Client: The target is a SnoaL-like domain-containing protein from Streptomycetaceae.

Target sequence: MAENETFVRDLFRAWNDRDYDSIAGSVAPDCTLVEEGSGRTLQGPEGFTQLAKAMFDAMPDGKFTLDHLTSQGDRVVVEYTGSGTQTGDLVLHAGTVPATGQHVTVHACDIYEVRDGKIQEGRAYLDTGALMSQLGLTEELRG

Starting minibinder: SKEEDLNSPYFLFQVMIILFLAAMARAQPKGSAKRKKYQEAGKEFLRNAFKYRHSPEAKRLERRLQRKLDQ

Backbone model:
């Protein structure tokens, strides 16, 4: 198994274990991860740990399942499924989404550049169309 | 500029949250505390989404989203 594939498997375990110190240690200080569906950007270890804390506070049953892992050199492609029920408030920089009780399942693909045992940069692609459909938002857009 | 672009992924994400909160509010009884909580949360996201967007198209969309929150 490639060293970078083992690194990413350990990172996903750290997320599922709410091991924020390991999450922070896996991210380069100047790392930028762009979520392409929303345009949100995570900056450095603090960006990653703040997001993780916000997500798991909102969804205590939250879980990430690693579906496929492919790597070549420094580049790792991770396909995964995230799921959870929003029983808590989701505190974001732009505002707070109050607890809704909604259960969501999101399929996603992240692409990382990994060097020196840390994520140096990345992009995330979430299936936001499926998410909008699950939340009933397609009808709201039609007005 | 990207800040004025009504089709940017980040702006669309913000709009998605506003619409979701409007839908959650409508699912609650009129006058309920929970309905008001979703409406006020949606208004916070609305203010942030339009703080730098001032075109006539942006203002029209802002009014439309405000109306959905106020239903």
């Amino acid at each position: 198994m490639a060293e970078n594939e083992t690194f990413v498997r350990d990172l996903f375990r750290a997320w599922n274990d709410r091991d924020y110190d390991s999450i922070a240690g896996s991210v380069a200080p100047d790392c930028t991860l762009v979520e392409e569906g929303s345009g949100r950007t995570l900056q450095g270890p603090e960006g990653f740990t703040q997001l993780a804390k916000a997500m798991f506070d909102a969804m205590p049953d939250g879980k990430f399942t690693l579906d496929h892992l492919t790597s070549q050199g420094d580049r790792v492609v991770v396909e995964y499924t995230g799921s959870g029920t929003q029983t808590g408030d989701l505190v974001l920089h732009a505002g707070t989404v109050p607890a809704t009780g909604q259960h969501v399942t999101v399929h996603a693909c992240d692409i990382y550049e990994v060097r020196d045992g840390k994520i140096q940069e990345g992009r995330a692609y979430l299936d936001t169309g499926a998410l909008m459909s699950q939340l009933g938002l397609t009808e709201e857009l039609r007005g | 500029s990207k800040e004025e672009d009504l089709n940017s992924p980040y702006f669309l994400f913000q709009v998605m949250i506003i619409l979701f909160l409007a839908a959650m509010a409508r699912a609650q009884p009129k006058g309920s505390a929970k309905r008001k909580k979703y409406q006020e949360a949606g208004k916070e996201f609305l203010r942030n989404a339009f703080k730098y967007r001032h075109s006539p198209e942006a203002k029209r969309l802002e009014r439309r989203l405000q109306r959905k929150l106020d239903q």

Consultant: All structures and binding effects here are computed, and only experiments could confirm them.

Client: What does Y10A do to the starting binder?

Consultant: It is predicted to strengthen binding, so this design becomes the incumbent. In the binder's first helix, Y10 lies against target S38 and R40 and makes a backbone hydrogen bond with S38. Alanine only grazes S38 and G39. Lost contacts don't explain a gain, though the bulky ring may fit poorly beside this loop.

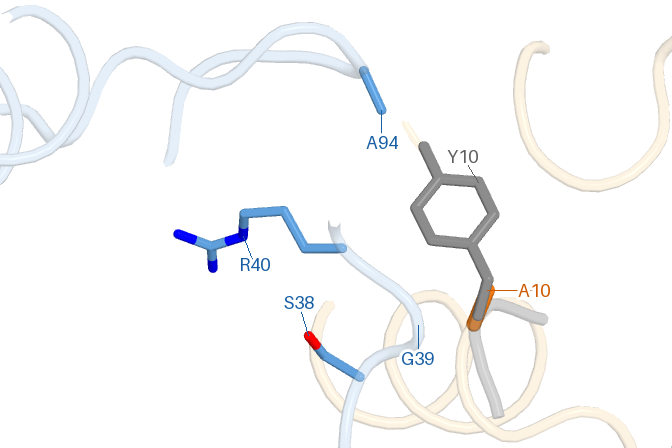
Y10A near target S38, G39, R40 and A94, with the old side chain gray, the new one orange and target residues blue. Only one of the repeated predictions is pictured each time, with dashes for its possible hydrogen bonds; the discussion ignores those that don't recur across predictions.

Client: What about adding S1N+A23K+Y52E?

Consultant: This is expected to enhance affinity, and all three swaps carry forward. In the first helix, A23 has no stable contact in the incumbent, whereas the longer lysine reaches target G136. Binder loop positions 1 and 52 have no lasting contact before or after. Lysine is a plausible contributor, but its effect isn't isolated.

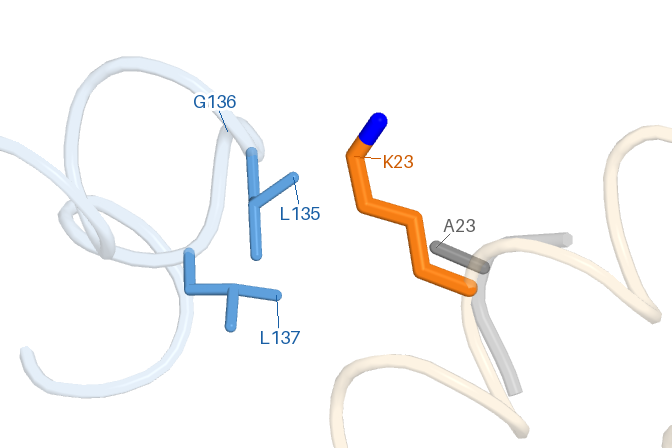
A23K beside target L135, G136 and L137.

Client: How does K23S+Y38T fare?

Consultant: It is predicted to weaken binding sharply, so the incumbent stays. Y38, in the binder's second helix, rests against target P98 and T100 and hydrogen-bonds to the backbone of A99. Threonine loses all of that, probably for lack of reach. Serine at 23 also gives up target G136, so either swap could contribute.

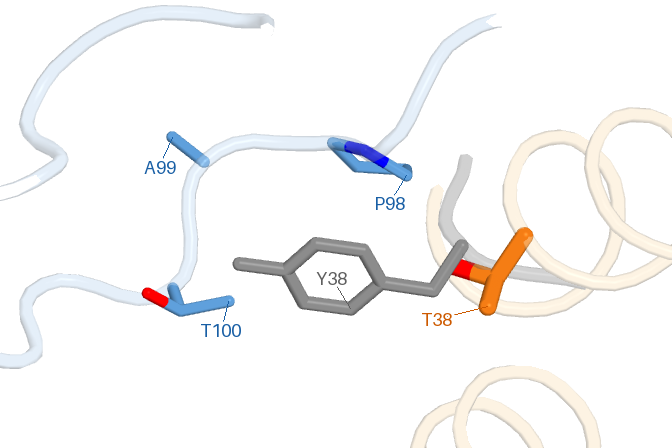
Y38T with target P98, A99 and T100.

Client: And F20I+M24N+R26F, all in the first helix?

Consultant: Expect reduced affinity, and no change of incumbent. The binder's F20 spans target T100, Q102, L135 and L137, while isoleucine keeps only the leucines. N24 still touches target T100, as methionine does, but F26 cannot form arginine's salt bridge with target E140. The smaller footprint at 20 is one possible cause.

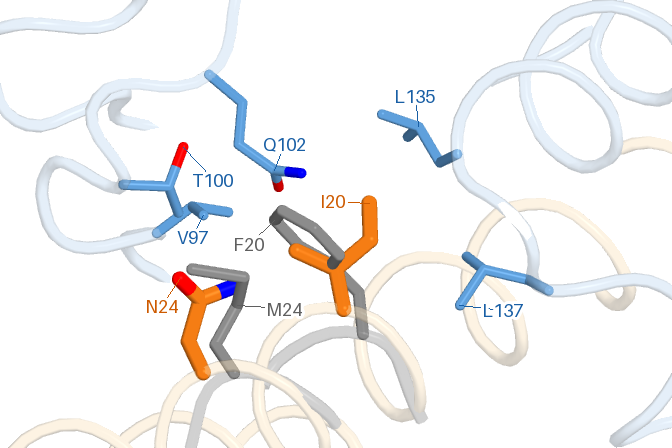
F20I and M24N near target V97, T100, Q102, L135 and L137.

Client: What happens with F45T alone?

Consultant: Binding is predicted to weaken greatly, and the swap is dropped. From the second helix, F45 covers target L92, A94, G95, T96 and V97, a largely nonpolar stretch that suits a broad ring. Small, polar threonine merely brushes part of it, and binder N48 loses its hydrogen bond to the A94 backbone. This points to F45 as an anchor.

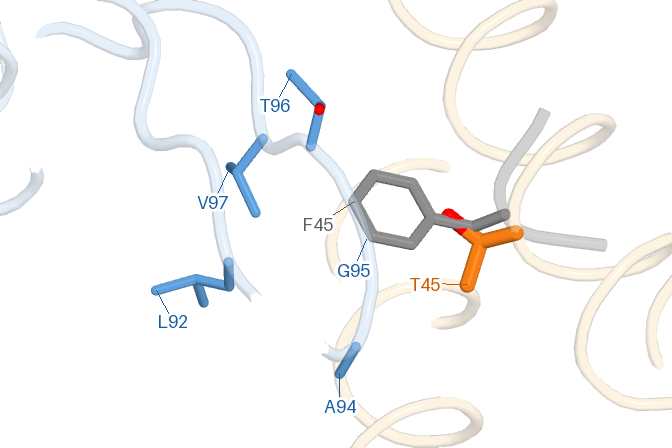
F45T facing target L92, A94, G95, T96 and V97.

Client: Does F13K behave differently?

Consultant: It is expected to reduce affinity, though less severely, and isn't kept. F13, in the first helix, sits against target S38, whereas lysine touches target T128 instead. I infer that a flexible, charged chain fills this spot less well than a nonpolar ring.

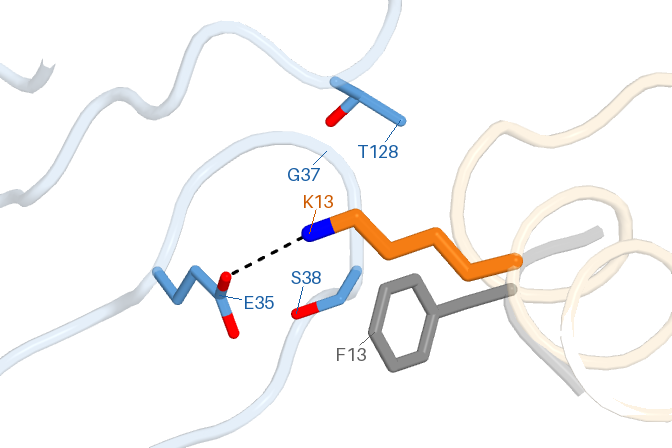
F13K among target E35, G37, S38 and T128.

Client: Where does Q14L+M24V leave us?

Consultant: With a new incumbent, because the pair is predicted to strengthen binding. Both sit in the first helix, where position 14 still skims target A94 and position 24 still meets target T100. Leucine removes a polar amide and valine is more compact than methionine, but the unchanged contacts don't explain the gain or show which swap matters.

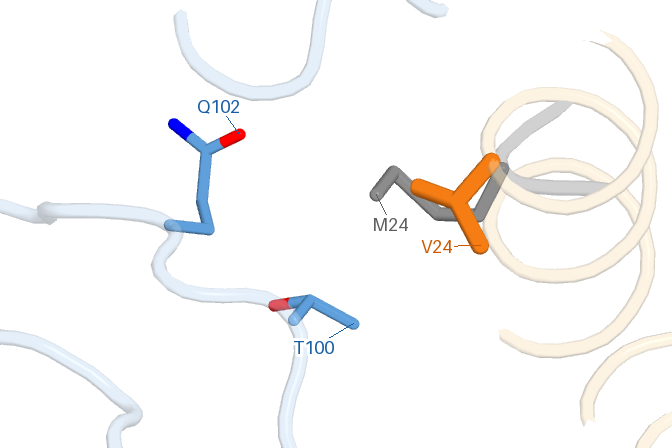
M24V beside target T100 and Q102.

Client: What does reversing a charge with R26D do?

Consultant: Predicted affinity is essentially unchanged, and the incumbent keeps R26. Aspartate loses the salt bridge to target E140, and K68, in the binder's third helix, loses its hydrogen bond to that residue's backbone. The R26 bridge therefore seems dispensable, perhaps because water competes well for these charges.

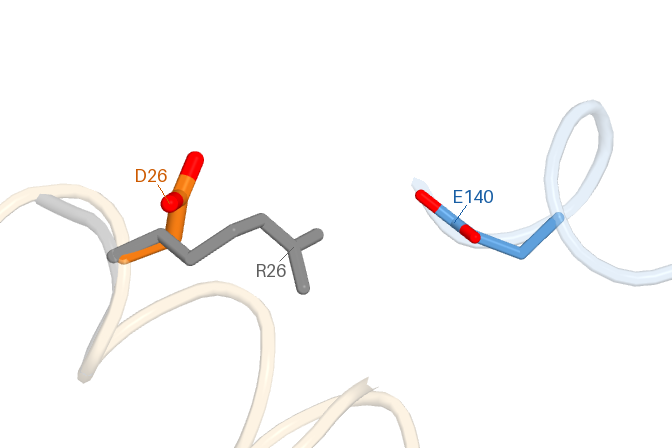
R26D and target E140.

Client: How about P9F+M16F+F45I?

Consultant: A large reduction in affinity is expected, which rules it out. In the first helix, position 9 only grazes the loop around target E36 either way. F16 keeps methionine's contacts with target L131, M132 and L137 and adds L135. Isoleucine at 45, however, holds only target A94 and G95. Together with F45T, this suggests that a nonpolar side chain there also needs breadth.

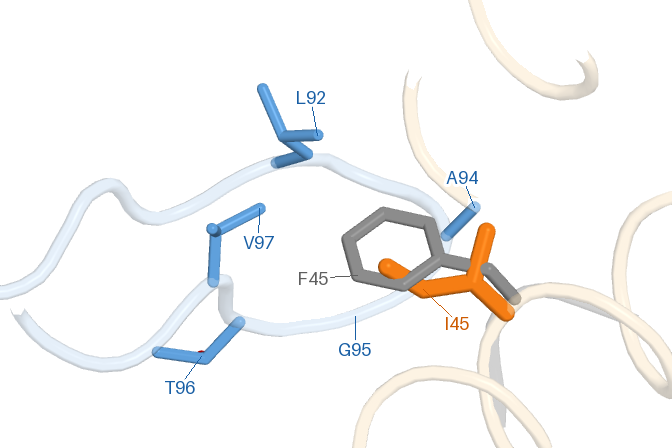
F45I against target L92, A94, G95, T96 and V97.

Client: What is the prediction for F20S+E44S?

Consultant: It should weaken binding substantially, so the incumbent stands. Serine at 20 hydrogen-bonds to target Q102 but abandons T100, L135 and L137. In the second helix, S44 loses glutamate's contact with target G95. A hydrogen bond probably cannot repay the lost burial of those leucines, though the two swaps aren't separated.

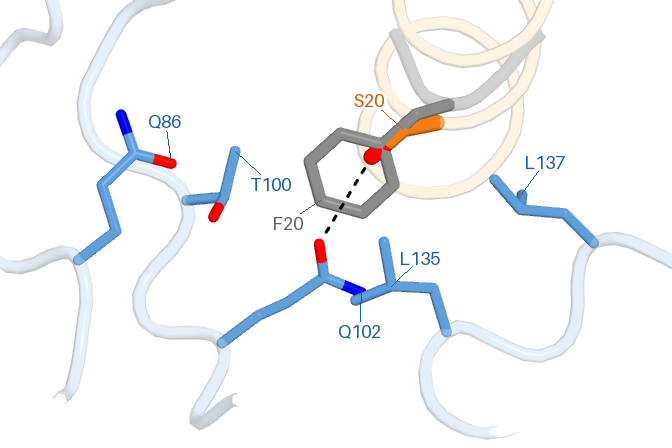
F20S near target Q86, T100, Q102, L135 and L137.

Client: And L14M+L19Y+R26Q?

Consultant: The combination is expected to reduce affinity and is set aside. M14 meets target A94 more fully than leucine does. Y19, in the first helix, adds target L141 to leucine's contact with E140, while Q26 loses the salt bridge. Since R26D sheds that bridge at little predicted cost, the contacts leave this decline unexplained.

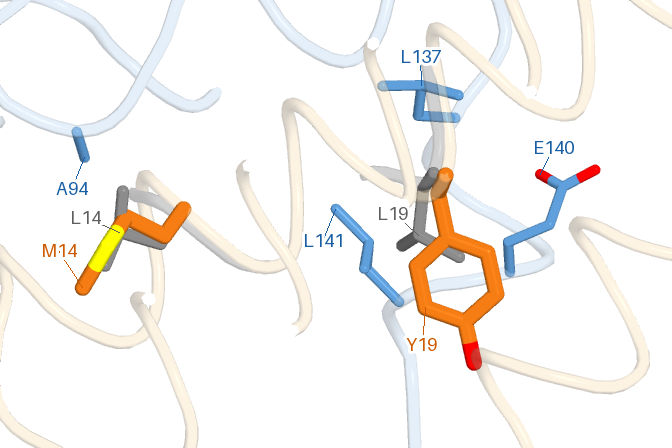
L19Y and L14M with target A94, L137, E140 and L141.

Client: What comes of P9Y+L19M+F20L?

Consultant: These swaps are predicted to weaken binding, and none is retained. Y9 settles against target E36 and G37, which proline only skims, and M19 extends beyond target E140 to L137 and L141. Yet L20, like isoleucine earlier, keeps the target's leucines while losing T100 and Q102. The recurring pattern suggests that this site prefers the ring's span.

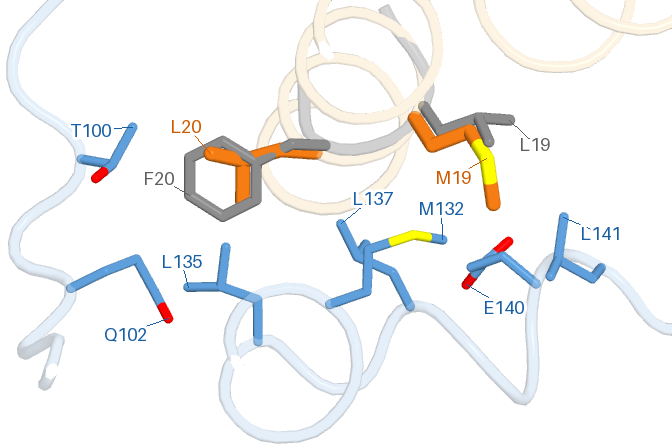
F20L and L19M amid target T100, Q102, M132, L135, L137, E140 and L141.

Client: How does R26K+F45N compare with the incumbent?

Consultant: It falls far short, with a steep predicted reduction in affinity. Lysine keeps the positive charge but has no stable contact with target E140. Asparagine touches only G95 of the target stretch that F45 covers. Given the single swaps at both positions, the small, polar residue at 45 is the likelier cause.

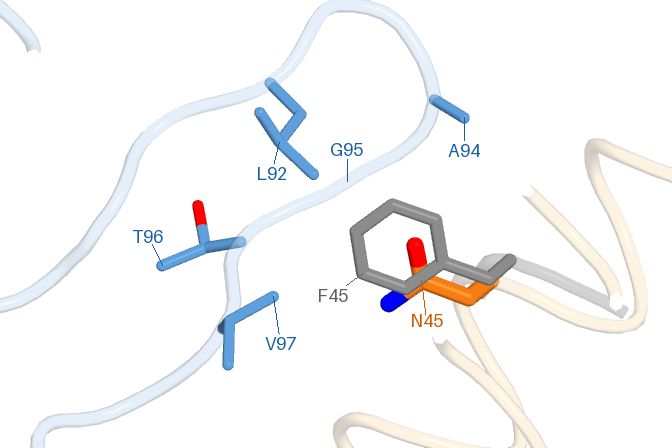
F45N opposite target L92, A94, G95, T96 and V97.

Client: What about L19S+R64H?

Consultant: Binding is predicted to hold about steady, so the incumbent remains. Serine at 19 touches target L137 in place of E140. In the third helix, R64 only brushes target L141, R142 and G143, and histidine makes no lasting contact. Neither original side chain looks essential.

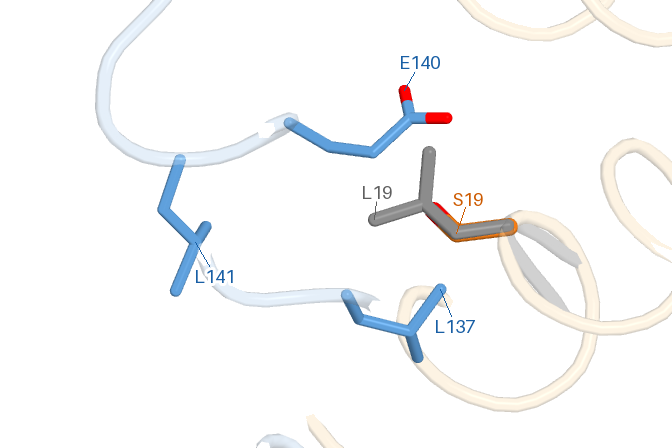
L19S near target L137, E140 and L141.

Client: And K37Y+Y38P+F45A, in the second helix?

Consultant: It is expected to reduce affinity drastically and is discarded. No reliable bound arrangement emerges, so the new contacts are unknown. In the incumbent, K37 meets target P98, while Y38 and F45 cover much of the target from L92 to T100. Removing both rings plausibly undoes that grip, and proline may also distort the helix.

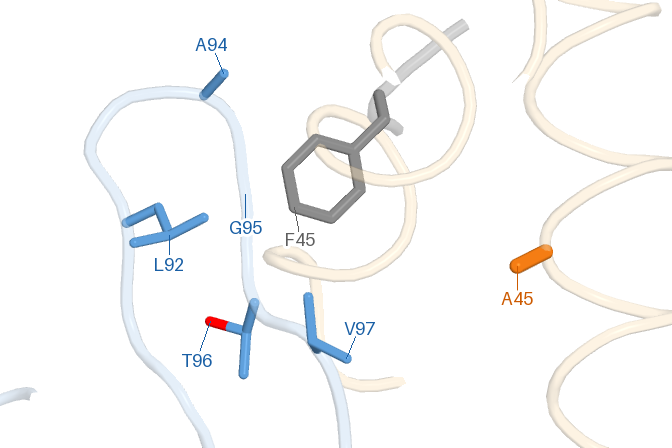
F45A, overlaid on the earlier design's pose, with target L92, A94, G95, T96 and V97.

Client: What does K23R+K37L+Y38F give?

Consultant: Weaker predicted binding, leaving the incumbent in place. R23 keeps target G136 and hydrogen-bonds to the backbones of L135 and G136, but loses lysine's contact with E140. L37 still meets target P98. F38 lies along target P98, A99 and T100, yet lacks the hydroxyl for a hydrogen bond to A99. That bond may matter, although three swaps share the result.

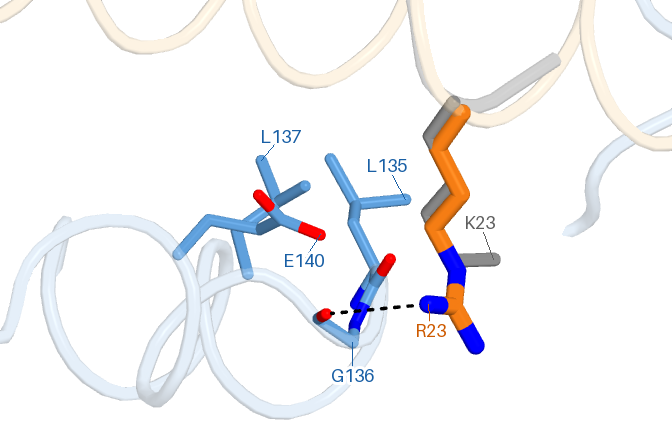
K23R beside target L135, G136, L137 and E140.

Client: How does V24M+Y38A+K68R turn out?

Consultant: Affinity is expected to drop heavily, so these swaps aren't adopted. M24 restores the starting residue and still touches target T100. R68 keeps the salt bridge to target E140 but loses the hydrogen bond to its backbone. A38 loses all of tyrosine's contacts, making it the leading suspect, in line with the threonine design.

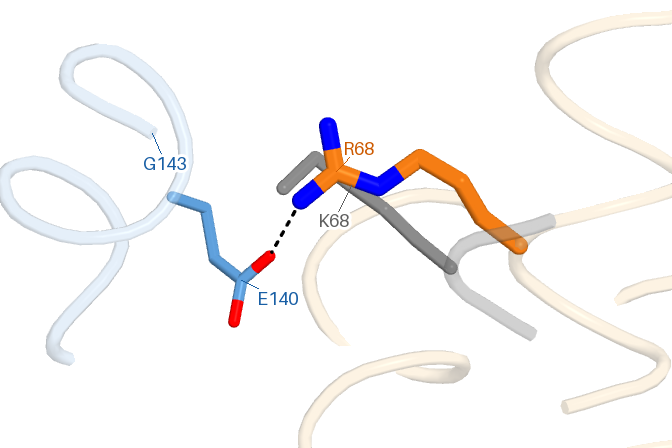
K68R near target E140 and G143.

Client: Which design is best overall?

Consultant: The incumbent carrying S1N+Y10A+Q14L+A23K+M24V+Y52E. It is predicted to bind far more strongly than the starting design, with a confidently modelled interface.

Final sequence: NKEEDLNSPAFLFLVMIILFLAKVARAQPKGSAKRKKYQEAGKEFLRNAFKERHSPEAKRLERRLQRKLDQ

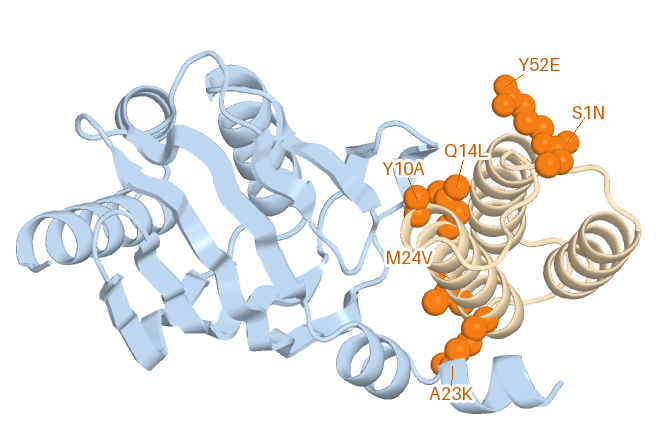
The final complex, with the target pale blue, the binder pale orange and side chains that differ from the start as orange spheres.

Client: So what does this target want from a binder?

Consultant: The predictions favor aromatic anchors at binder positions 45, 38 and 20. F45 covers target L92 and A94 through V97. Y38 lays its ring against target P98 and T100 and hydrogen-bonds to the A99 backbone. F20 links target T100 and Q102 with L135 and L137. The evidence is clearest for F45, since the other two change only alongside further swaps.

Around these, the predictions favor phenylalanine over lysine at 13 and alanine over tyrosine at 10. L14, K23 and V24 belong to favorable combinations, without individual credit. M16 supplies nonpolar contact with target L131, M132 and L137, while N48 and K68 provide hydrogen bonds whose worth isn't tested separately. Positions 19, 26 and 64 tolerate at least some change.

Avoid shrinking the anchors or making them small and polar. Even aliphatic replacements at 20 and 45 accompany weaker predicted binding, and added contacts elsewhere don't make up the difference in these designs.